Target, a HEAT repeat domain-containing protein from Streptomyces: MTEIRMAFTSDVDFELLLQHGRNEGWTAETTGESPIPSGEAAEDGAYFFSWRLDQGGSGRFVDDEVTEVKFFVFSGEVKTSTITRFRQSFPTATYKEFLDRVANDVPHEDQDRALEMIGAIAPRTYTDAVYEFVSRGLDGDTASVRTAAISAVMQLSWREFREPLKRVADHDPDPNNRAYATNTLYSLPQG

Starting nanobody (VHH): QVQLVESGGGLVQAGGSLRLSCAASGFTFSRFGMGWYRQAPGKEREFVAAIDNFGVLIYYADSVKGRFTISRDNAKNTVYLQMNSLKPEDTAVYYCAVLGLVYSGSLRKPKYWGQGTQVTVSS

Structure prediction before any mutation:
């Protein structure tokens, strides 16, 4: 398992997160007692804090001020029990849980936020369910929902989005969305 | 520490023009959207204009479309508001604001605010 990303579904008290890491025997790899700015260009505007876990895996808290999503990433060899105990202390949602919730009960004005969240917590590799969800957003009823879908495409950067994104670039009734889709299309991998 | 410093406000006659500037520091300016908001006495702060980090997504309130132009210079960490054909109704304190992603939901919840600059349009 390469990694598991989970969005926090309630406010995060970072001090309690630090204490949880200490209780679990995690070793902080970030200096200090607060998240620090990311040094990577693609993650500018995000703050993070990292741990090495007791069995060789890693944990990373991310506060992305641009998307306003806070999430946690478990990577490498991480026991299911470690994840379960974490989730007992910190309300979170995986991308699958999030998609199930959104399919059943998301008001129209929250659809753009749902696309923004999935862009942050979906697997970094192609996933059919995420592709279908984001592609539906590209055909969404409002310009705002379609804008959020284009942003999710930029965050995921899957070559599979080239064709639906080109349709938005060419045909979206909103000139802002046409320009945004065109700009995003230039950044996608070629297929 | 995020700092937003507005300038360019003042007194102008109706029909005139002003250009507001907002110098930004303390964050990676080129990764964030920027917006202008205004607040007249006794009223709630209202959206005026927004621009995304690429300068590609641009939005205006209906009351200013065609008269105001937002722009940004990422090399100078500065966002601008060119205000033409000013009306007495445009009188307000104008605030620069930092936005995350630029779409309708984000326009209601700016992340950081400047201190504001007064614009007064006399009749």
């Amino acid at each position: 398992m390469t990694e598991i990303r989970m969005a926090f579904t309630s406010d995060v008290d970072f001090e309690l997160l630090l204490q949880h890491g200490r209780n679990e025997g995690w070793t902080a790899e970030t200096t200090g007692e607060s998240p620090i700015p990311s040094g990577e260009a693609a993650e500018d505007g995000a703050y993070f804090f990292s741990w090495r876990l007791d069995q060789g895996g890693s944990g990373r808290f991310v506060d992305d001020e641009v998307t306003e999503v806070k999430f946690f990433v478990f990577s490498g060899e991480v026991k299911t029990s470690t994840i379960t105990r974490f989730r007992q202390s910190f309300p979170t949602a995986t991308y699958k849980e999030f998609l199930d919730r959104v399919a059943n009960d998301v008001p129209h004005e929250d659809q753009d936020r749902a696309l923004e969240m999935i862009g942050a917590i979906a697997p970094r590799t192609y996933t059919d369910a995420v592709y279908e969800f984001v592609s539906r957003g590209l055909d969404g009823d409002t310009a705002s929902v379609r804008t959020a879908a284009i942003s999710a495409v930029m965050q995921l950067s899957w070559r599979e989005f080239r064709e639906p994104l080109k349709r938005v670039a060419d045909h979206d009734p909103d000139p802002n969305n046409r320009a945004y889709a065109t700009n995003t299309l230039y950044s996608l991998p070629q297929g | 520490q995020v700092q937003l410093v507005e300038s360019g406000g003042g007194l102008v006659q109706a029909g005139g023009s002003l250009r507001l500037s907002c110098a930004a520091s303390g964050f990676t300016f080129s990764r964030f959207g920027m917006g202008w908001y205004r607040q007249a006495p006794g009223k709630e702060r209202e959206f005026v204009a927004a621009i995304d980090n690429f300068g590609v997504l641009i939005y205006y309130a209906d009351s200013v479309k065609g008269r105001f132009t937002i722009s940004r210079d990422n090399a100078k960490n500065t966002v601008y508001l060119q205000m033409n054909s000013l009306k007495p109704e445009d009188t307000a304190v104008y605030y620069c604001a930092v936005l995350g992603l630029v779409y309708s939901g984000s326009l209601r919840k700016p992340k950081y605010w400047g201190q504001g600059t007064q614009v007064t349009v006399s009749s």

The site spanned acidic target loops (A41–G45 and E65–T67), the strand residue E68, and a helical surface including E116, T147, N176, A179 and Y180. Numbering is sequential along each chain, without an antibody scheme. All structures and binding effects were computed, and none has been tested experimentally. Each mutant carried changes in the nanobody and was compared with the parent, the best design up to that point.

## Mutant 1: Y112P

Y112P, in CDR3, was predicted to impair binding severely. The tyrosine had hydrogen-bonded to target E65, and the mutant could not be placed reliably. Proline has no hydrogen-bond donor and restricts the backbone, and either property may have mattered.

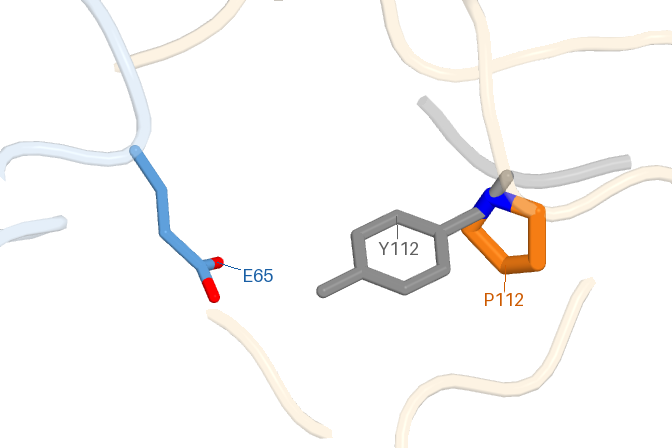
Y112P laid onto the parent's pose near target E65, with the old side chain gray, the new one orange and target residues blue. Dashes in these pictures mark polar contacts in a single prediction; a bond that most other predictions lack is treated as absent in the text.

## Mutant 2: G100R/S104N

With G100R/S104N in CDR3, predicted affinity fell sharply. G100 had grazed target E65 and V66, and S104 had grazed target S144. No dependable complex emerged. Arginine might complement nearby acids, but larger side chains may not have fitted here.

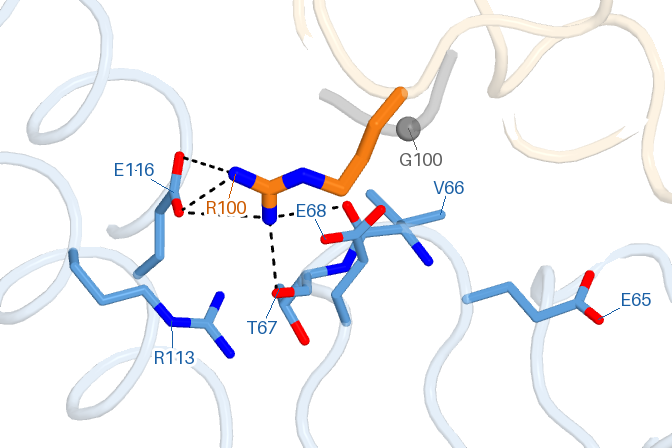
G100R among target E65–E68, R113 and E116.

## Mutant 3: T28S

The CDR1 change T28S left predicted affinity essentially unchanged. Threonine had rested against target D44. Serine kept that contact and added hydrogen bonds to the backbone of target E43, with no net benefit, so T28 was retained.

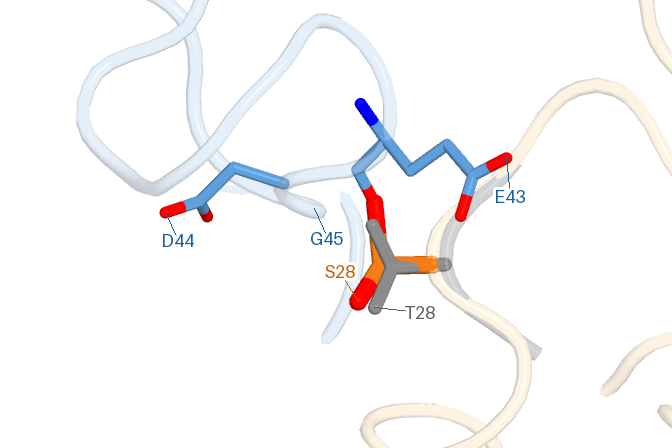
T28S beside target E43, D44 and G45.

## Mutant 4: L101G/S106T

L101G/S106T, in CDR3, caused a large drop in predicted affinity. L101 had lain against target V66, T67 and E116 and shared a backbone hydrogen bond with V66, whereas S106 had no steady contact. The mutant's placement was uncertain. Losing the leucine side chain was the likelier cause, though the changes were not separated.

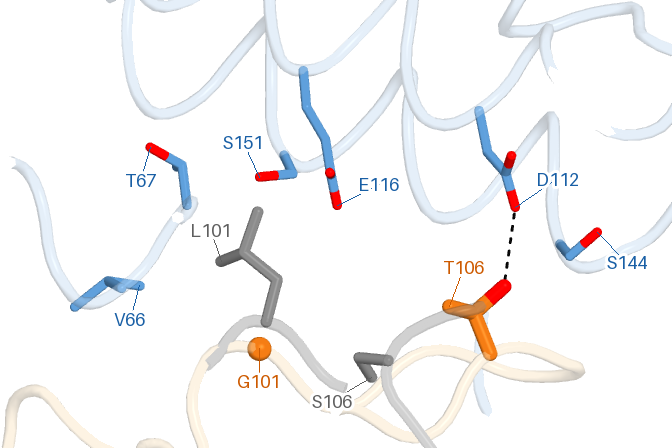
L101G/S106T with target V66, T67, D112, E116, S144 and S151.

## Mutant 5: G100I

G100I was predicted to impair binding strongly. Replacing the glycine's light contact with target E65 and V66 by a branched side chain left no credible binding mode. This single change suggested that position 100 needed glycine's small size or backbone freedom.

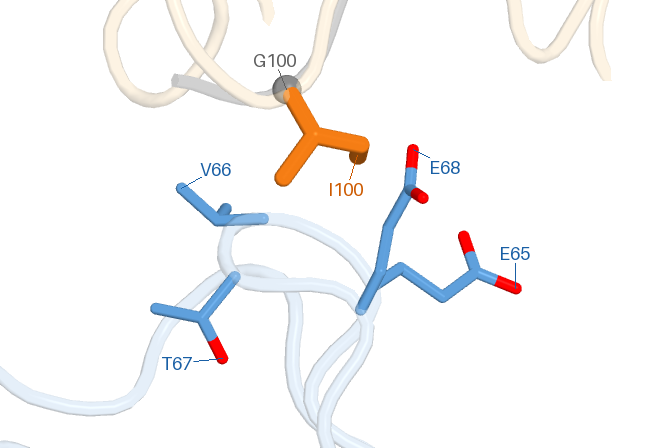
G100I laid onto the parent's pose beside target E65–E68.

## Mutant 6: F54I/S104G

F54I/S104G, in CDR2 and CDR3, was predicted to improve binding. F54 had leaned on target M154, while I54 only brushed target N183. Position 104 traded slight contact with target S144 for slight contact with D112. Elsewhere, nanobody Y59 settled against target N176, but Y103 lost its packing against target E116 and Y112 its hydrogen bond to E65.

These contacts did not readily explain the gain, and neither change could be credited alone. The mutant became the parent.

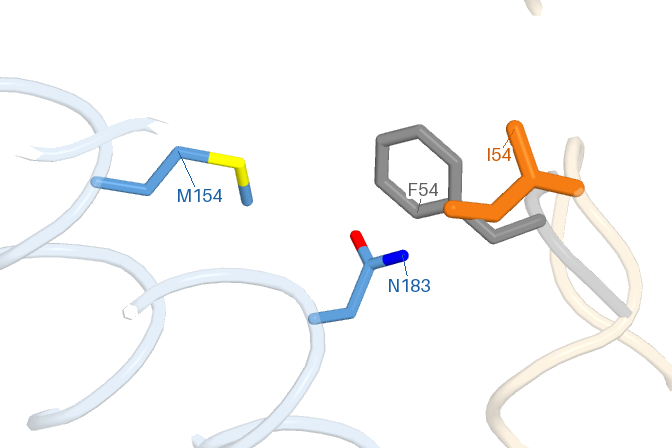
F54I with target M154 and N183.

## Mutant 7: L57W

Predicted affinity fell steeply with L57W in CDR2. Leucine had nestled among target T147, N176 and Y180, and the mutant found no convincing position. The indole ring was probably too large for a space suited to leucine.

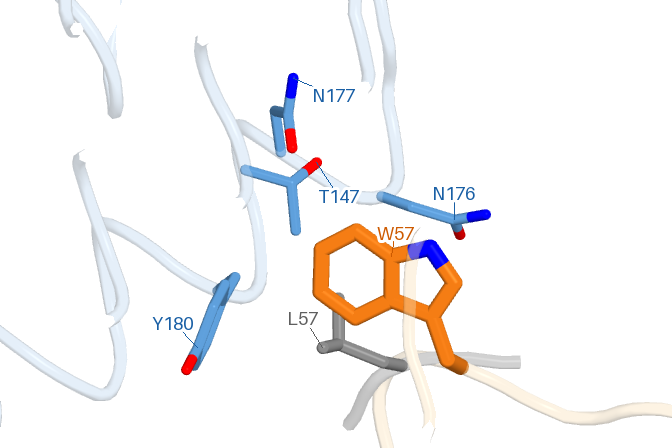
L57W among target T147, N176, N177 and Y180.

## Mutant 8: I54F/Y59R

The CDR2 pair I54F/Y59R was predicted to impair binding greatly. I54 had skimmed target N183 and Y59 had rested on N176, but the new contacts could not be resolved. Since the starting design accommodated F54, suspicion fell more on replacing the aromatic Y59 with a flexible cation, although the reversion may have contributed.

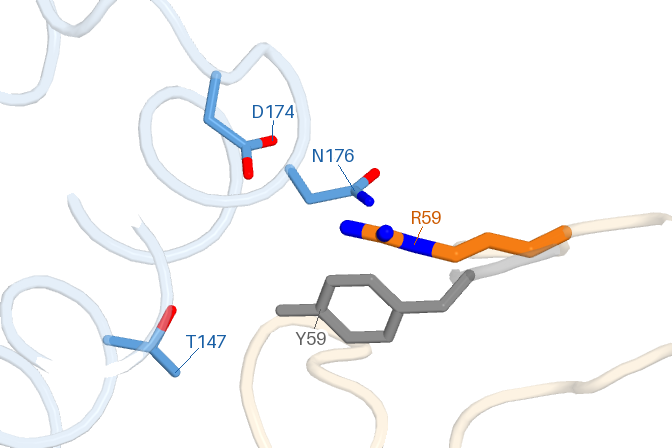
Y59R near target T147, D174 and N176.

## Mutant 9: R31S/I58V

For R31S/I58V, in CDR1 and CDR2, predicted affinity fell substantially. R31 had lain along target D44 and G45, and the I58 backbone had hydrogen-bonded to target N176. The modeled complex was unreliable. Valine could in principle keep that bond, so removing a long, positive side chain from the acidic loop was the more plausible cause.

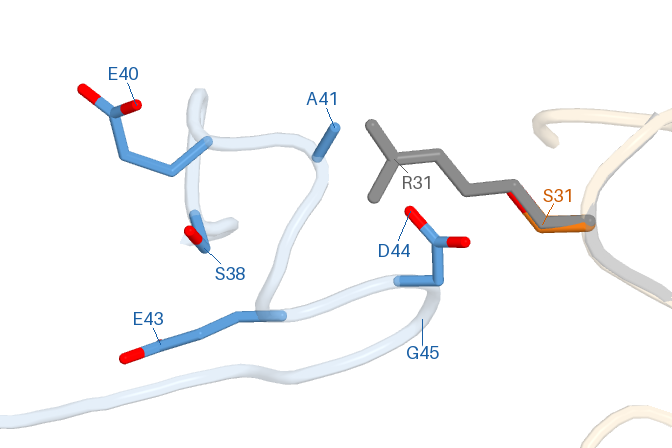
R31S laid onto the parent's pose near target S38, E40, A41 and E43–G45.

## Mutant 10: I54Y/G104R

I54Y/G104R lowered predicted affinity markedly. The parent residues had made only glancing contacts, with target N183 and D112 respectively, and the mutant lacked a trustworthy orientation. Both changes added bulk, which may have outweighed any attraction between arginine and D112.

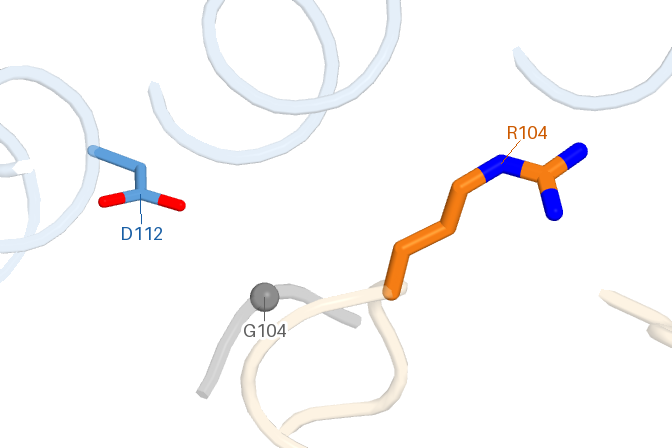
G104R beside target D112.

## Mutant 11: S106N

With S106N in CDR3, predicted affinity rose. Serine had been at the fringe of target E68, whereas asparagine hydrogen-bonded to target E116. Its longer side chain presumably brought a donor within reach of the carboxylate. This mutant became the parent, retaining I54 and G104.

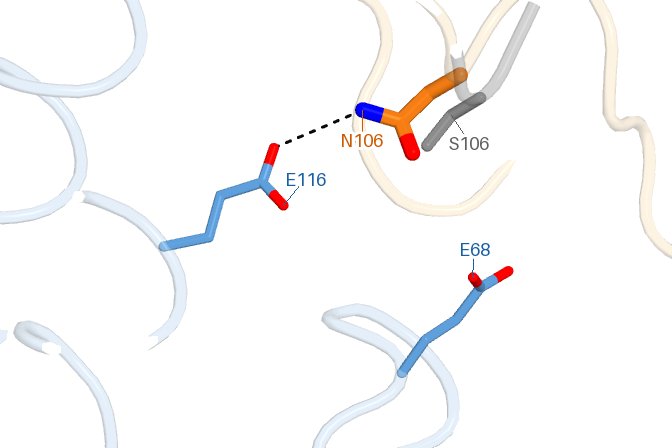
S106N with target E68 and E116.

## Mutant 12: I54N/L101G

I54N/L101G was predicted to impair binding severely. I54 had been marginally in contact with target N183, while L101 had pressed against target T67 and E116. No well-defined complex was obtained. The shared outcome with mutant 4 pointed to a need for the leucine, though L101G was again accompanied by another change.

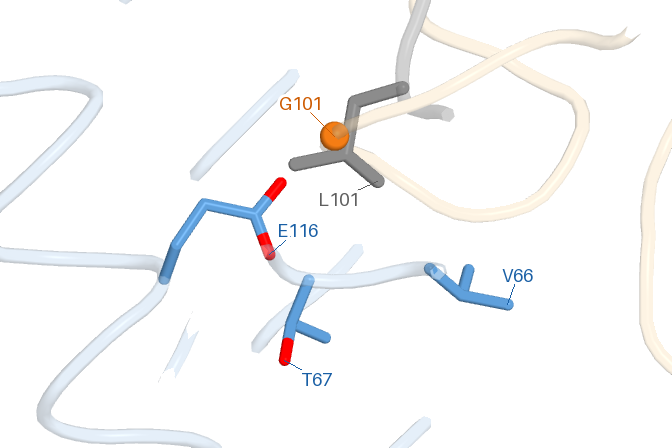
L101G near target V66, T67 and E116.

## Mutant 13: K111H

The CDR3 change K111H produced a large fall in predicted affinity. Lysine had lain against target E65, hydrogen-bonded to its backbone and formed a salt bridge with target E68. Histidine kept the hydrogen bond and touched E68, but, being shorter and mostly neutral, made no salt bridge.

Nanobody R108 also came close to the like-charged target R113. These electrostatic costs apparently outweighed new contacts of nanobody L101 with target V66 and of Y103 with target D112.

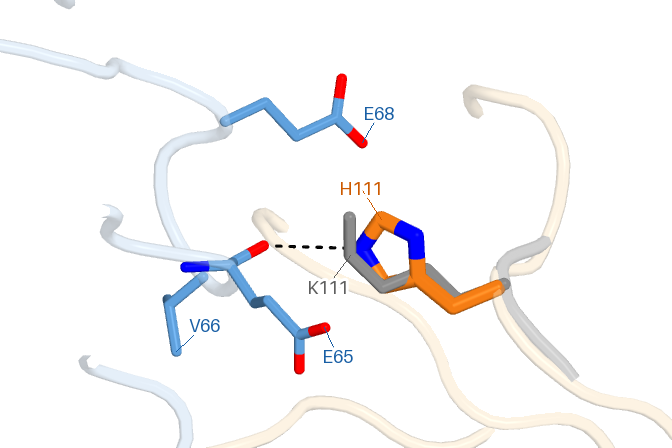
K111H with target E65, V66 and E68.

## Mutant 14: Y59D/G100T

Predicted affinity dropped sharply for Y59D/G100T, in CDR2 and CDR3. Y59 had contacted target N176 and G100 had just reached target V66, while the mutant's position remained undetermined. Aspartate removed the ring and added negative charge near an acidic target. Threonine, like isoleucine earlier, may have crowded position 100.

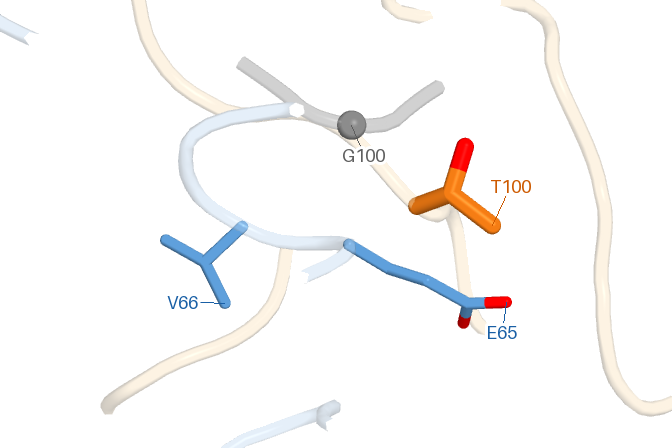
G100T beside target E65 and V66.

## Mutant 15: V56S/K111R

V56S/K111R, in CDR2 and CDR3, was predicted to impair binding heavily. V56 had sat against target A179, Y180 and N183, and K111 had engaged target E65 and E68. The mutant could not be positioned with confidence. Serine gave up nonpolar surface, while arginine kept the charge but altered its geometry. Either could have been responsible.

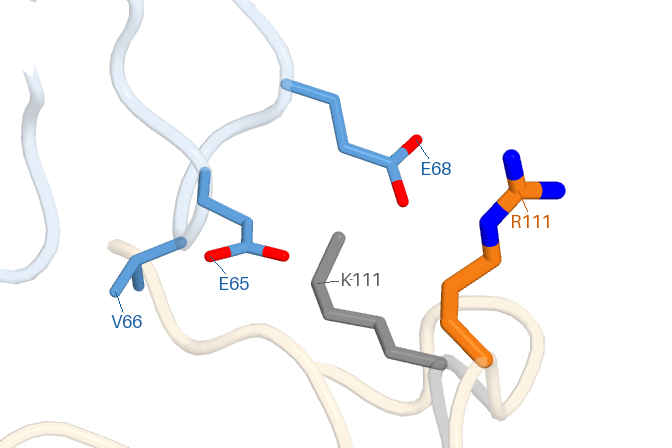
K111R laid onto the parent's pose near target E65, V66 and E68.

## Final design and target preferences

The best design was mutant 11, carrying F54I/S104G/S106N: QVQLVESGGGLVQAGGSLRLSCAASGFTFSRFGMGWYRQAPGKEREFVAAIDNIGVLIYYADSVKGRFTISRDNAKNTVYLQMNSLKPEDTAVYYCAVLGLVYGGNLRKPKYWGQGTQVTVSS

Its predicted affinity was far above that of the starting design, and its interface was modeled with confidence. The Y103 and Y112 contacts lost in mutant 6 were present again.

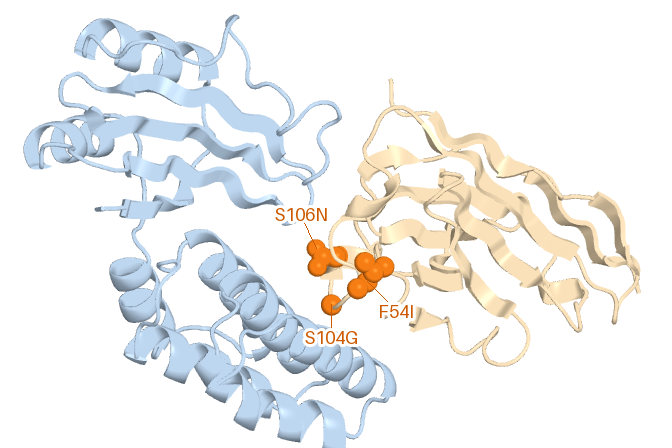
The final complex, with the target pale blue, the nanobody pale orange and side chains differing from the start as orange spheres.

Against the target's acidic residues, the predictions favored positive charges and hydrogen-bond donors. Nanobody K109 and K111 paired with target E68, Y112 bonded to E65, N106 to E116, and R31 to the E43 backbone. Threonine and serine served about equally at position 28.

For packing, they favored medium-sized aliphatic residues, with nanobody V56 and L57 around target Y180 and L101 against T67 and E116. Aromatic rings completed the interface: F32 at target G45, E65 and V66, Y59 at N176, and Y103 at E116, T147 and A148. Nanobody I54 and G104 were supported only as a pair.

Single changes argued against bulk at positions 57 and 100, histidine at 111 and proline at 112. Less directly, the predictions disfavored shrinking R31, V56 or L101 and placing a charge at position 59.